The target is the DUF6894 domain-containing protein from the Rhizobium/Agrobacterium group.

Target sequence: MTRYFFQIRRGGVTITDEEGDEFDSIDEAHANAIRAVRELLAARIKNGAMILDEHMEIRDETGALVVAVSFHDVIKRHLGR

Starting nanobody binder: QVQLVETGGGLVQAGGSLRLSCVASGGTSSIYEMGWFRQAPGKERDFVAGINWKSGSTYYQDSVKGRFTISRDNAKNTVYLQMNSLKPEDTAVYYCKAVYYLNDDSLYLDSVWGRGTLVTVSS

Structure prediction before any mutation:
Amino acid sequence: MTRYFFQIRRGGVTITDEEGDEFDSIDEAHANAIRAVRELLAARIKNGAMILDEHMEIRDETGALVVAVSFHDVIKRHLGR
Amino acid sequence: QVQLVETGGGLVQAGGSLRLSCVASGGTSSIYEMGWFRQAPGKERDFVAGINWKSGSTYYQDSVKGRFTISRDNAKNTVYLQMNSLKPEDTAVYYCKAVYYLNDDSLYLDSVWGRGTLVTVSS
């Protein structure tokens, strides 16, 4: 079990995750981030909000960037073509 | 493809200072974040400091806070690590790491390591 922190970067603004959550692997943490991004995107669309150039960053306890999920990439996968 | 070259390592007395540099080339407009890691013999590679390329937000491992400063010069595609109040436990090979987009149309991020530069802190 490793604790990972899920923060959102929107340009120069960061929304931090002070608690984090524990996962057995980075793959599980990554899957959780993708699911969370999908939920946030759905809320943005429902509320008529713009989808901006944002990332959900997964960081470990030391502050190291482990992986990042692009909001644009997640949306792009749901666009037909 | 991003390529990284570290310089600035060497031998220094405890309490001394060193400044590491890492120059990025090849696709530097795709860089998302750069940072420094270190590896002592027989140990795992540990995070030291990171800097978000666009925003300039910085991150430090607790053991180096107040002693090390990461900075960037976007015009020179260079990240720096200023290391002050050095201790023998800071002895390691220091590696530069970049997280970057694979190509202009991709939103997938990948990473690359430099070759490393040795820092030795004598007591």

Every structure and binding effect described here is a computed prediction, and none has been measured.

For Y to W at position 101, L to I at position 107 and Y to M at position 108, the model expects binding to fall sharply from that of the starting design, which remains the reference. In the binder's CDR3 loop, Y101 hydrogen-bonds to target H55, L107 rests against target H72 and D73, and Y108 lies on target D73 and R77. The mutant has no reliable bound structure, so its contacts cannot explain the loss.

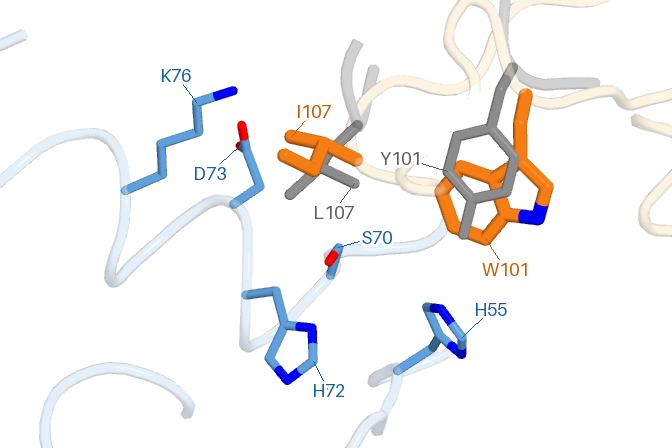
L to I at position 107 and Y to W at position 101 near target H55, H72 and D73, with old side chains gray, new ones orange and target residues blue. Dashes in these pictures mark polar contacts in a single prediction; some don't hold up in repeat predictions, and the text doesn't count them.

The form of the binder with V to F at position 99 and Y to W at position 101 is predicted to grip the target about as tightly as the reference. F99 touches target L65, as the valine does. W101 trades the hydrogen bond for contact with target H55, A68, V69 and S70, while binder L107 shifts from target H72 to V74 and R77. The wider contact brings no clear gain, and neither swap is kept.

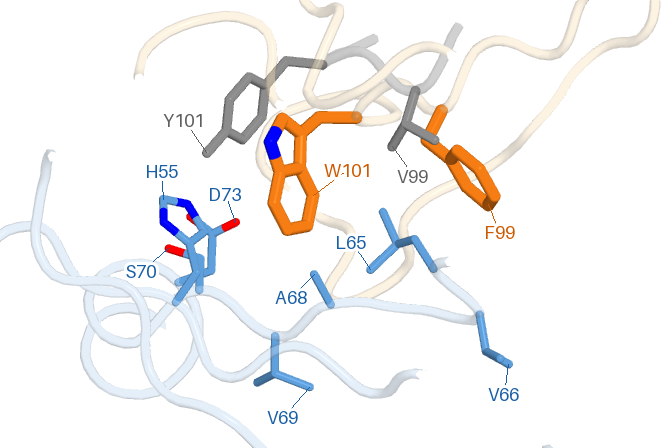
Y to W at position 101 and V to F at position 99, with target H55, L65, A68 and S70.

Swapping Y to W at position 101, L to P at position 102 and L to I at position 107 appears, in the model, to impair binding. W101 leans on target H55 and S70 without the old hydrogen bond, and I107 meets target D73 and R77 instead of H72 and D73. Position 102 makes no lasting contact either way. These contacts do not clearly explain the decline, and the reference stands.

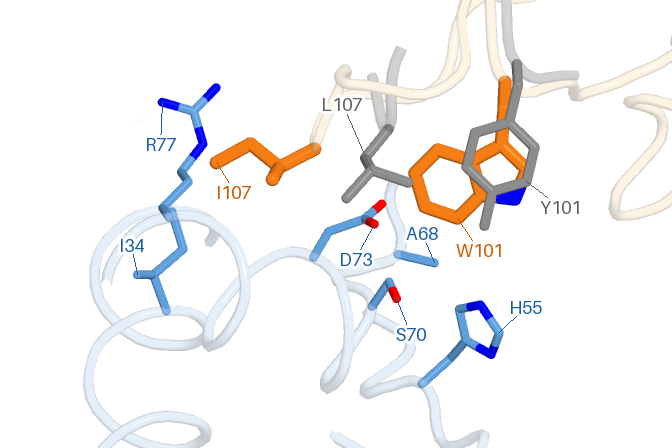
L to I at position 107 and Y to W at position 101 near target H55, S70, D73 and R77, with the old binder overlaid on the new pose.

The binder with V to F at position 99 and Y to M at position 108 should, by prediction, bind more avidly than the reference. The larger F99 reaches target V66 as well as L65, a nonpolar patch that suits an aromatic ring. M108 only grazes target D73 and R77, where the tyrosine lies close. Better coverage of the patch may explain the gain, though neither swap is tested alone. This mutant becomes the reference.

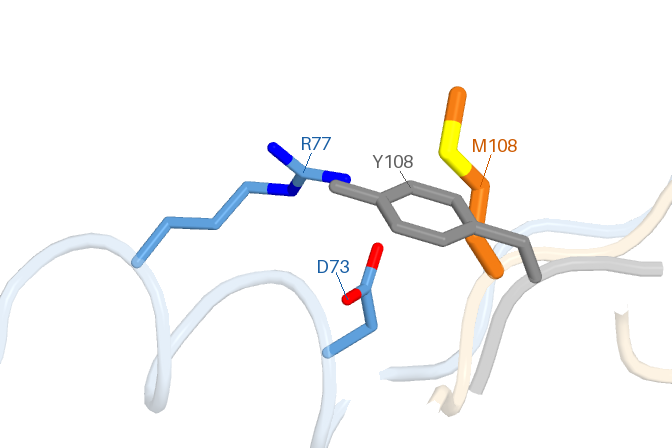
Y to M at position 108 beside target D73 and R77.

For E to D at position 33, S to G at position 57 and F to A at position 99, the model expects binding to drop steeply. In the reference, E33 forms a salt bridge with target R59, S57 hydrogen-bonds to target R9, and F99 covers target L65 and V66. Each swap shortens a side chain and could put these partners out of reach, but no dependable pose confirms this. The swaps are dropped.

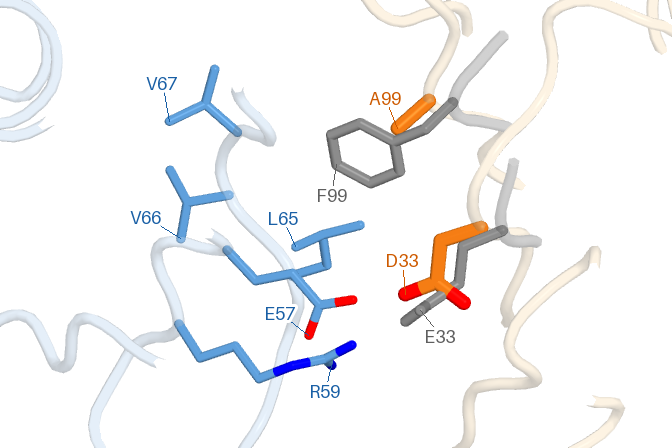
E to D at position 33 and F to A at position 99, overlaid on the reference pose near target R59, L65 and V66.

The form with F to L at position 99 and M to Y at position 108 is predicted to grip far less tightly, and is set aside. The model cannot place it with confidence. Because Y108 is restored, it differs from the starting design only in having leucine rather than valine at position 99. This suggests that shape, as well as hydrophobicity, matters beside target L65.

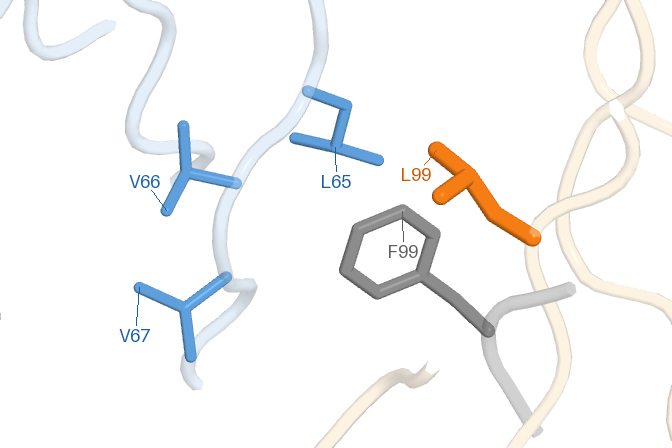
F to L at position 99 beside target L65, V66 and V67.

Swapping F to L at position 99 and L to F at position 109 appears to impair predicted binding severely. The binder loses the ring over target L65 and V66 and gains one where L109 meets target A68. A bulky ring may fit poorly against that strand, but the new contacts are uncertain and L99 could account for the loss by itself. The reference is unchanged.

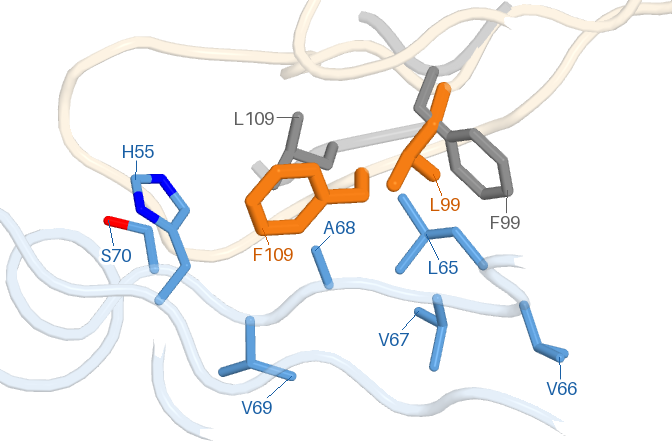
L to F at position 109 and F to L at position 99, overlaid on the reference pose near target L65, V66 and A68.

The binder with Y to I at position 101, D to S at position 105 and L to R at position 107 is expected to bind much less avidly than the reference. Isoleucine cannot make the tyrosine's hydrogen bond to target H55, and arginine would bring positive charge near target K76 and R77. The bond from D105 to target K76 involves backbone, so its fate is harder to guess. No trustworthy pose emerges, and nothing is kept.

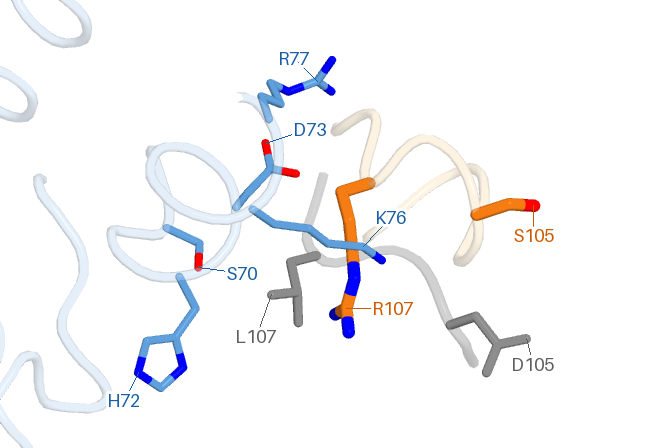
L to R at position 107 and D to S at position 105, overlaid on the reference pose near target D73, K76 and R77.

For F to G at position 99 and L to I at position 107, the model expects binding to fall a long way. Glycine leaves no side chain to cover target L65 and V66, while isoleucine merely moves a branch beside target H72 and D73. The glycine seems the likelier cause, although the model settles on no bound structure. Both swaps are discarded.

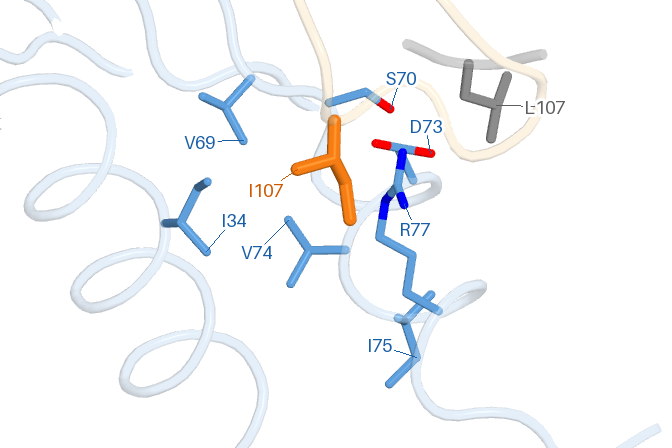
L to I at position 107, overlaid on the reference pose near target I34, D73, V74 and R77.

The form with F to L at position 99, L to P at position 107 and M to Y at position 108 is computed to hold the target far more loosely. It repeats an unfavorable pair of swaps and adds a proline, which restricts the backbone where L107 meets target H72 and D73. Its placement is uncertain, and the proline's own effect cannot be separated. The reference stays.

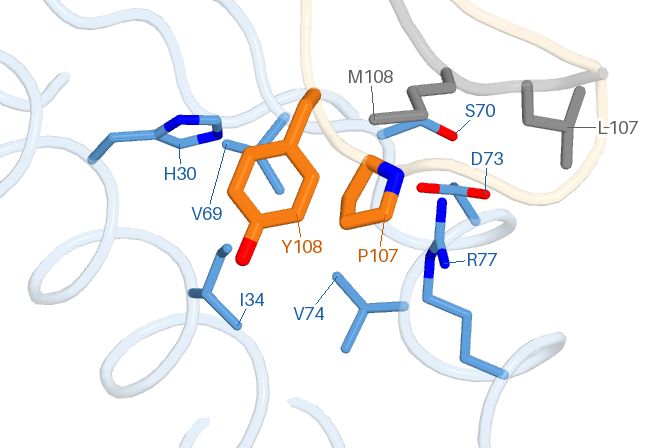
L to P at position 107 and M to Y at position 108, overlaid on the reference pose near target S70, D73 and R77.

Swapping D to L at position 105, L to D at position 107 and L to W at position 109 appears to weaken modelled binding greatly. An aspartate at 107 would replace a nonpolar contact with a like charge beside target D73, and tryptophan might crowd target A68. Without a credible pose, these remain inferences. None of the swaps carries forward.

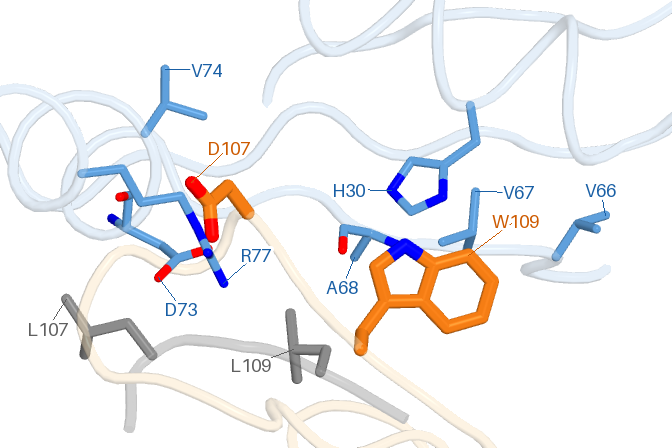
L to W at position 109 and L to D at position 107, overlaid on the reference pose near target V67, A68 and D73.

The binder with K to R at position 54, S to T at position 55 and K to R at position 97 should, according to the model, bind far less avidly than the reference. R54 keeps the salt bridge to target D53, and R97, like the lysine, only brushes target L65. T55, however, loses the serine's hydrogen bond to target R9. Binder Y32, F37 and F99 also lose contact with target A68, A64 and V66, respectively. Even conservative swaps can apparently unsettle the wider interface, and these are dropped.

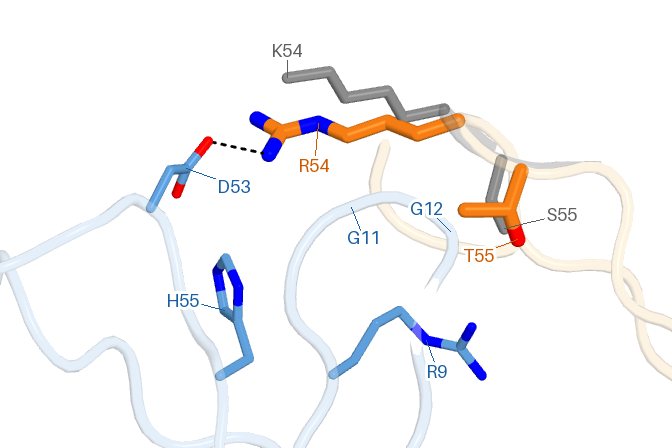
S to T at position 55 and K to R at position 54, with target R9, G11, G12 and D53.

For S to D at position 57, Y to W at position 101 and L to I at position 107, the model expects binding to rise. In CDR2, D57 turns a hydrogen bond with the positively charged target R9 into a salt bridge. W101 exchanges its predecessor's hydrogen bond for contact with target H55, V69 and S70. I107 leaves target H72 and nestles among the helical residues I34, D73, V74 and R77. The backbones of binder I107 and L109 now hydrogen-bond to those of target S70 and A68, although binder F37 and F99 slip off target A64 and V66.

This mutant becomes the reference. It differs from the very first mutant only by D57 and F99, so the value of W101 and I107 seems to depend on the residues that accompany them.

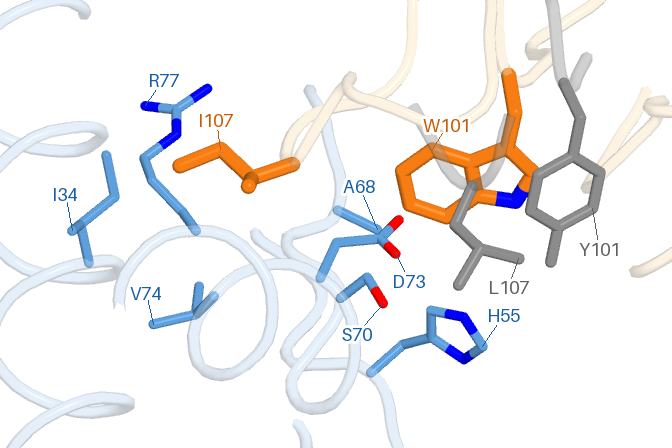
L to I at position 107 and Y to W at position 101 near target I34, H55, S70 and V74, with the old binder overlaid on the new pose.

The form with E to D at position 33, S to G at position 106 and I to A at position 107 is predicted to grip much less tightly. The shorter D33 still touches target L65 but loses the salt bridge to R59. A107 gives up target I34, V74 and the backbone bond to S70, and only skims D73 and R77. Binder L109 also loses its backbone bond, while position 106 stays marginal. Both CDR1 and CDR3 seem to lose anchors, and the mutant is rejected.

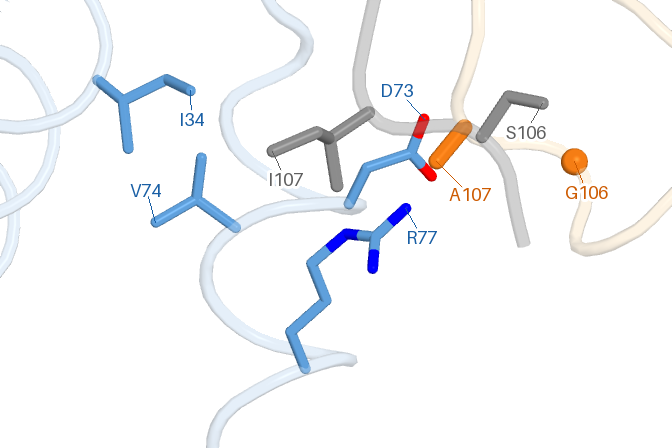
I to A at position 107 and S to G at position 106, with target I34, D73, V74 and R77.

Swapping S to L at position 55, Y to F at position 59 and L to T at position 109 appears, in the model, to impair binding badly. The first two swaps remove hydroxyls from residues that hydrogen-bond to target R9 and, for Y59, target Q7. Threonine offers target V67 and A68 less nonpolar surface than leucine does. Any of these could matter, but the pose is unresolved. The reference stands.

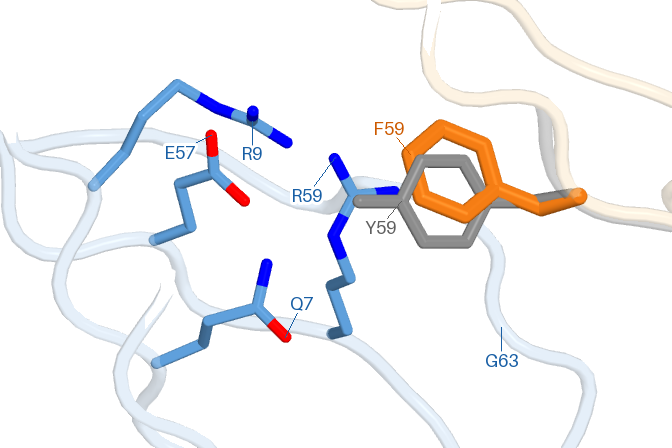
Y to F at position 59, overlaid on the reference pose near target Q7, R9 and R59.

The binder with N to W at position 52 and F to S at position 99 is expected to bind far less avidly than the reference. Tryptophan may be too large for the spot where N52 meets target R9, and a small, polar serine is a poor substitute for a ring against target L65. The model finds no convincing arrangement, and neither swap is retained.

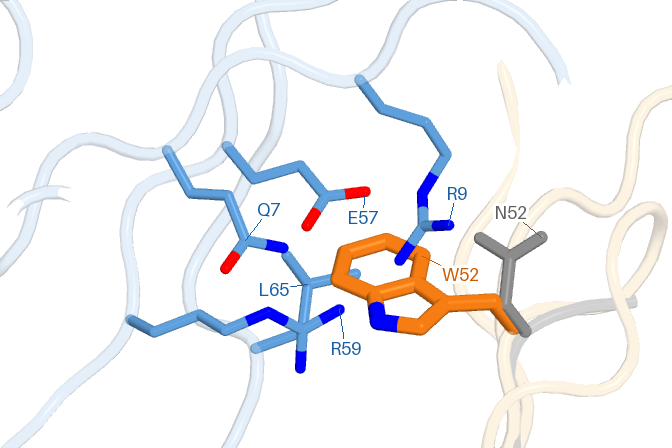
N to W at position 52, overlaid on the reference pose near target Q7, R9 and E57.

For Y to D at position 32, N to T at position 52 and L to I at position 109, the model expects binding to fall heavily. Binder Y32 lies across target H55, E57, L65 and A68 and hydrogen-bonds to E57, which an aspartate would probably repel. The other swaps add branching near the backbone, opposite target R9 and the strand at V67 and A68. No firm pose separates these effects, and the swaps are dropped.

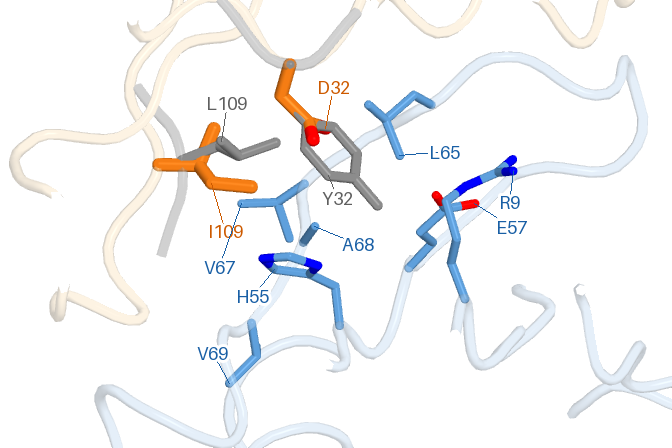
Y to D at position 32 and L to I at position 109, overlaid on the reference pose near target H55, E57, V67 and A68.

The form with S to E at position 55, L to P at position 102 and N to G at position 103 is predicted to grip more tightly. E55 gives up the serine's hydrogen bond to target R9 and lies against the target loop at G11 and G12, while binder F99 regains target V66. Positions 102 and 103 make no persistent contact before or after, though proline and glycine may favor a useful turn in CDR3. The contacts do not reveal which swap helps, and all three enter the new reference.

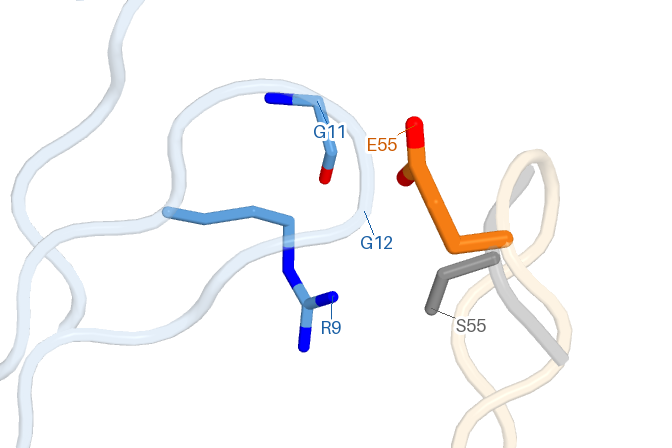
S to E at position 55 beside target R9, G11 and G12.

Swapping Y to F at position 32 and F to D at position 99 appears to reduce predicted binding sharply. F32 keeps the tyrosine's neighbors but loses its hydrogen bond to target E57. D99 loses target V66 and sets a charge against the nonpolar L65, which probably costs it favorable contact with water. Either change could be responsible, and the reference stays.

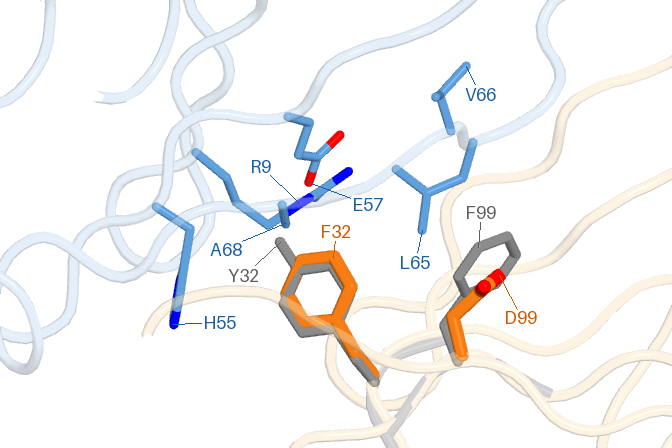
Y to F at position 32 and F to D at position 99, with target H55, E57, L65 and V66.

The best design overall carries E55, D57, F99, W101, P102, G103, I107 and M108. It is predicted to bind far better than the starting design, with a confidently modelled interface.

Final sequence: QVQLVETGGGLVQAGGSLRLSCVASGGTSSIYEMGWFRQAPGKERDFVAGINWKEGDTYYQDSVKGRFTISRDNAKNTVYLQMNSLKPEDTAVYYCKAFYWPGDDSIMLDSVWGRGTLVTVSS

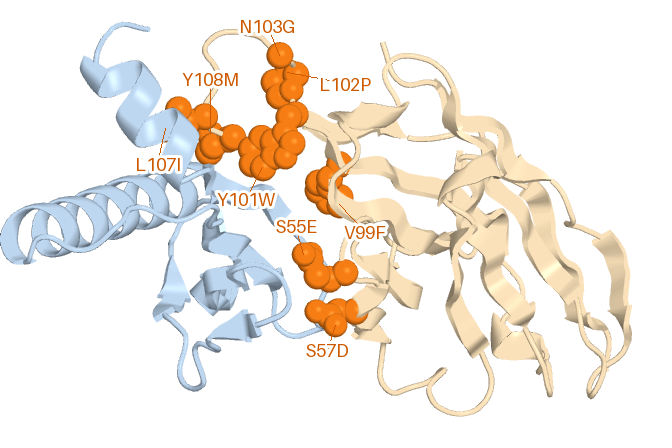
The whole final complex, with the target pale blue, the binder pale orange and side chains that differ from the start as orange spheres.

The predictions favor a binder whose CDR3 lays nonpolar side chains along the target's L65 to S70 stretch and the neighboring helical surface. Binder F99 covers target L65 and V66, W101 spans target H55, A68 and S70, and M108 meets target H30, V67 and V69. Binder I107 reaches target I34 and V74, L109 sits on target V67 and A68, and both pair their backbones with the target strand.

Around this core, the predictions favor matched polar partners: Y32 for target E57, the long acid E33 for target R59, D57 for target R9, and Y59 for target Q7 and R9. Binder E55 against the target's glycine loop is favored together with P102 and G103. The changes to avoid are leucine or a small or polar residue at position 99, alanine, proline or a charge at 107, replacement of L109, shortening of E33, and loss of the hydroxyls at 32 and 59. Since the swaps come in groups, these preferences are best read as applying to combinations of residues.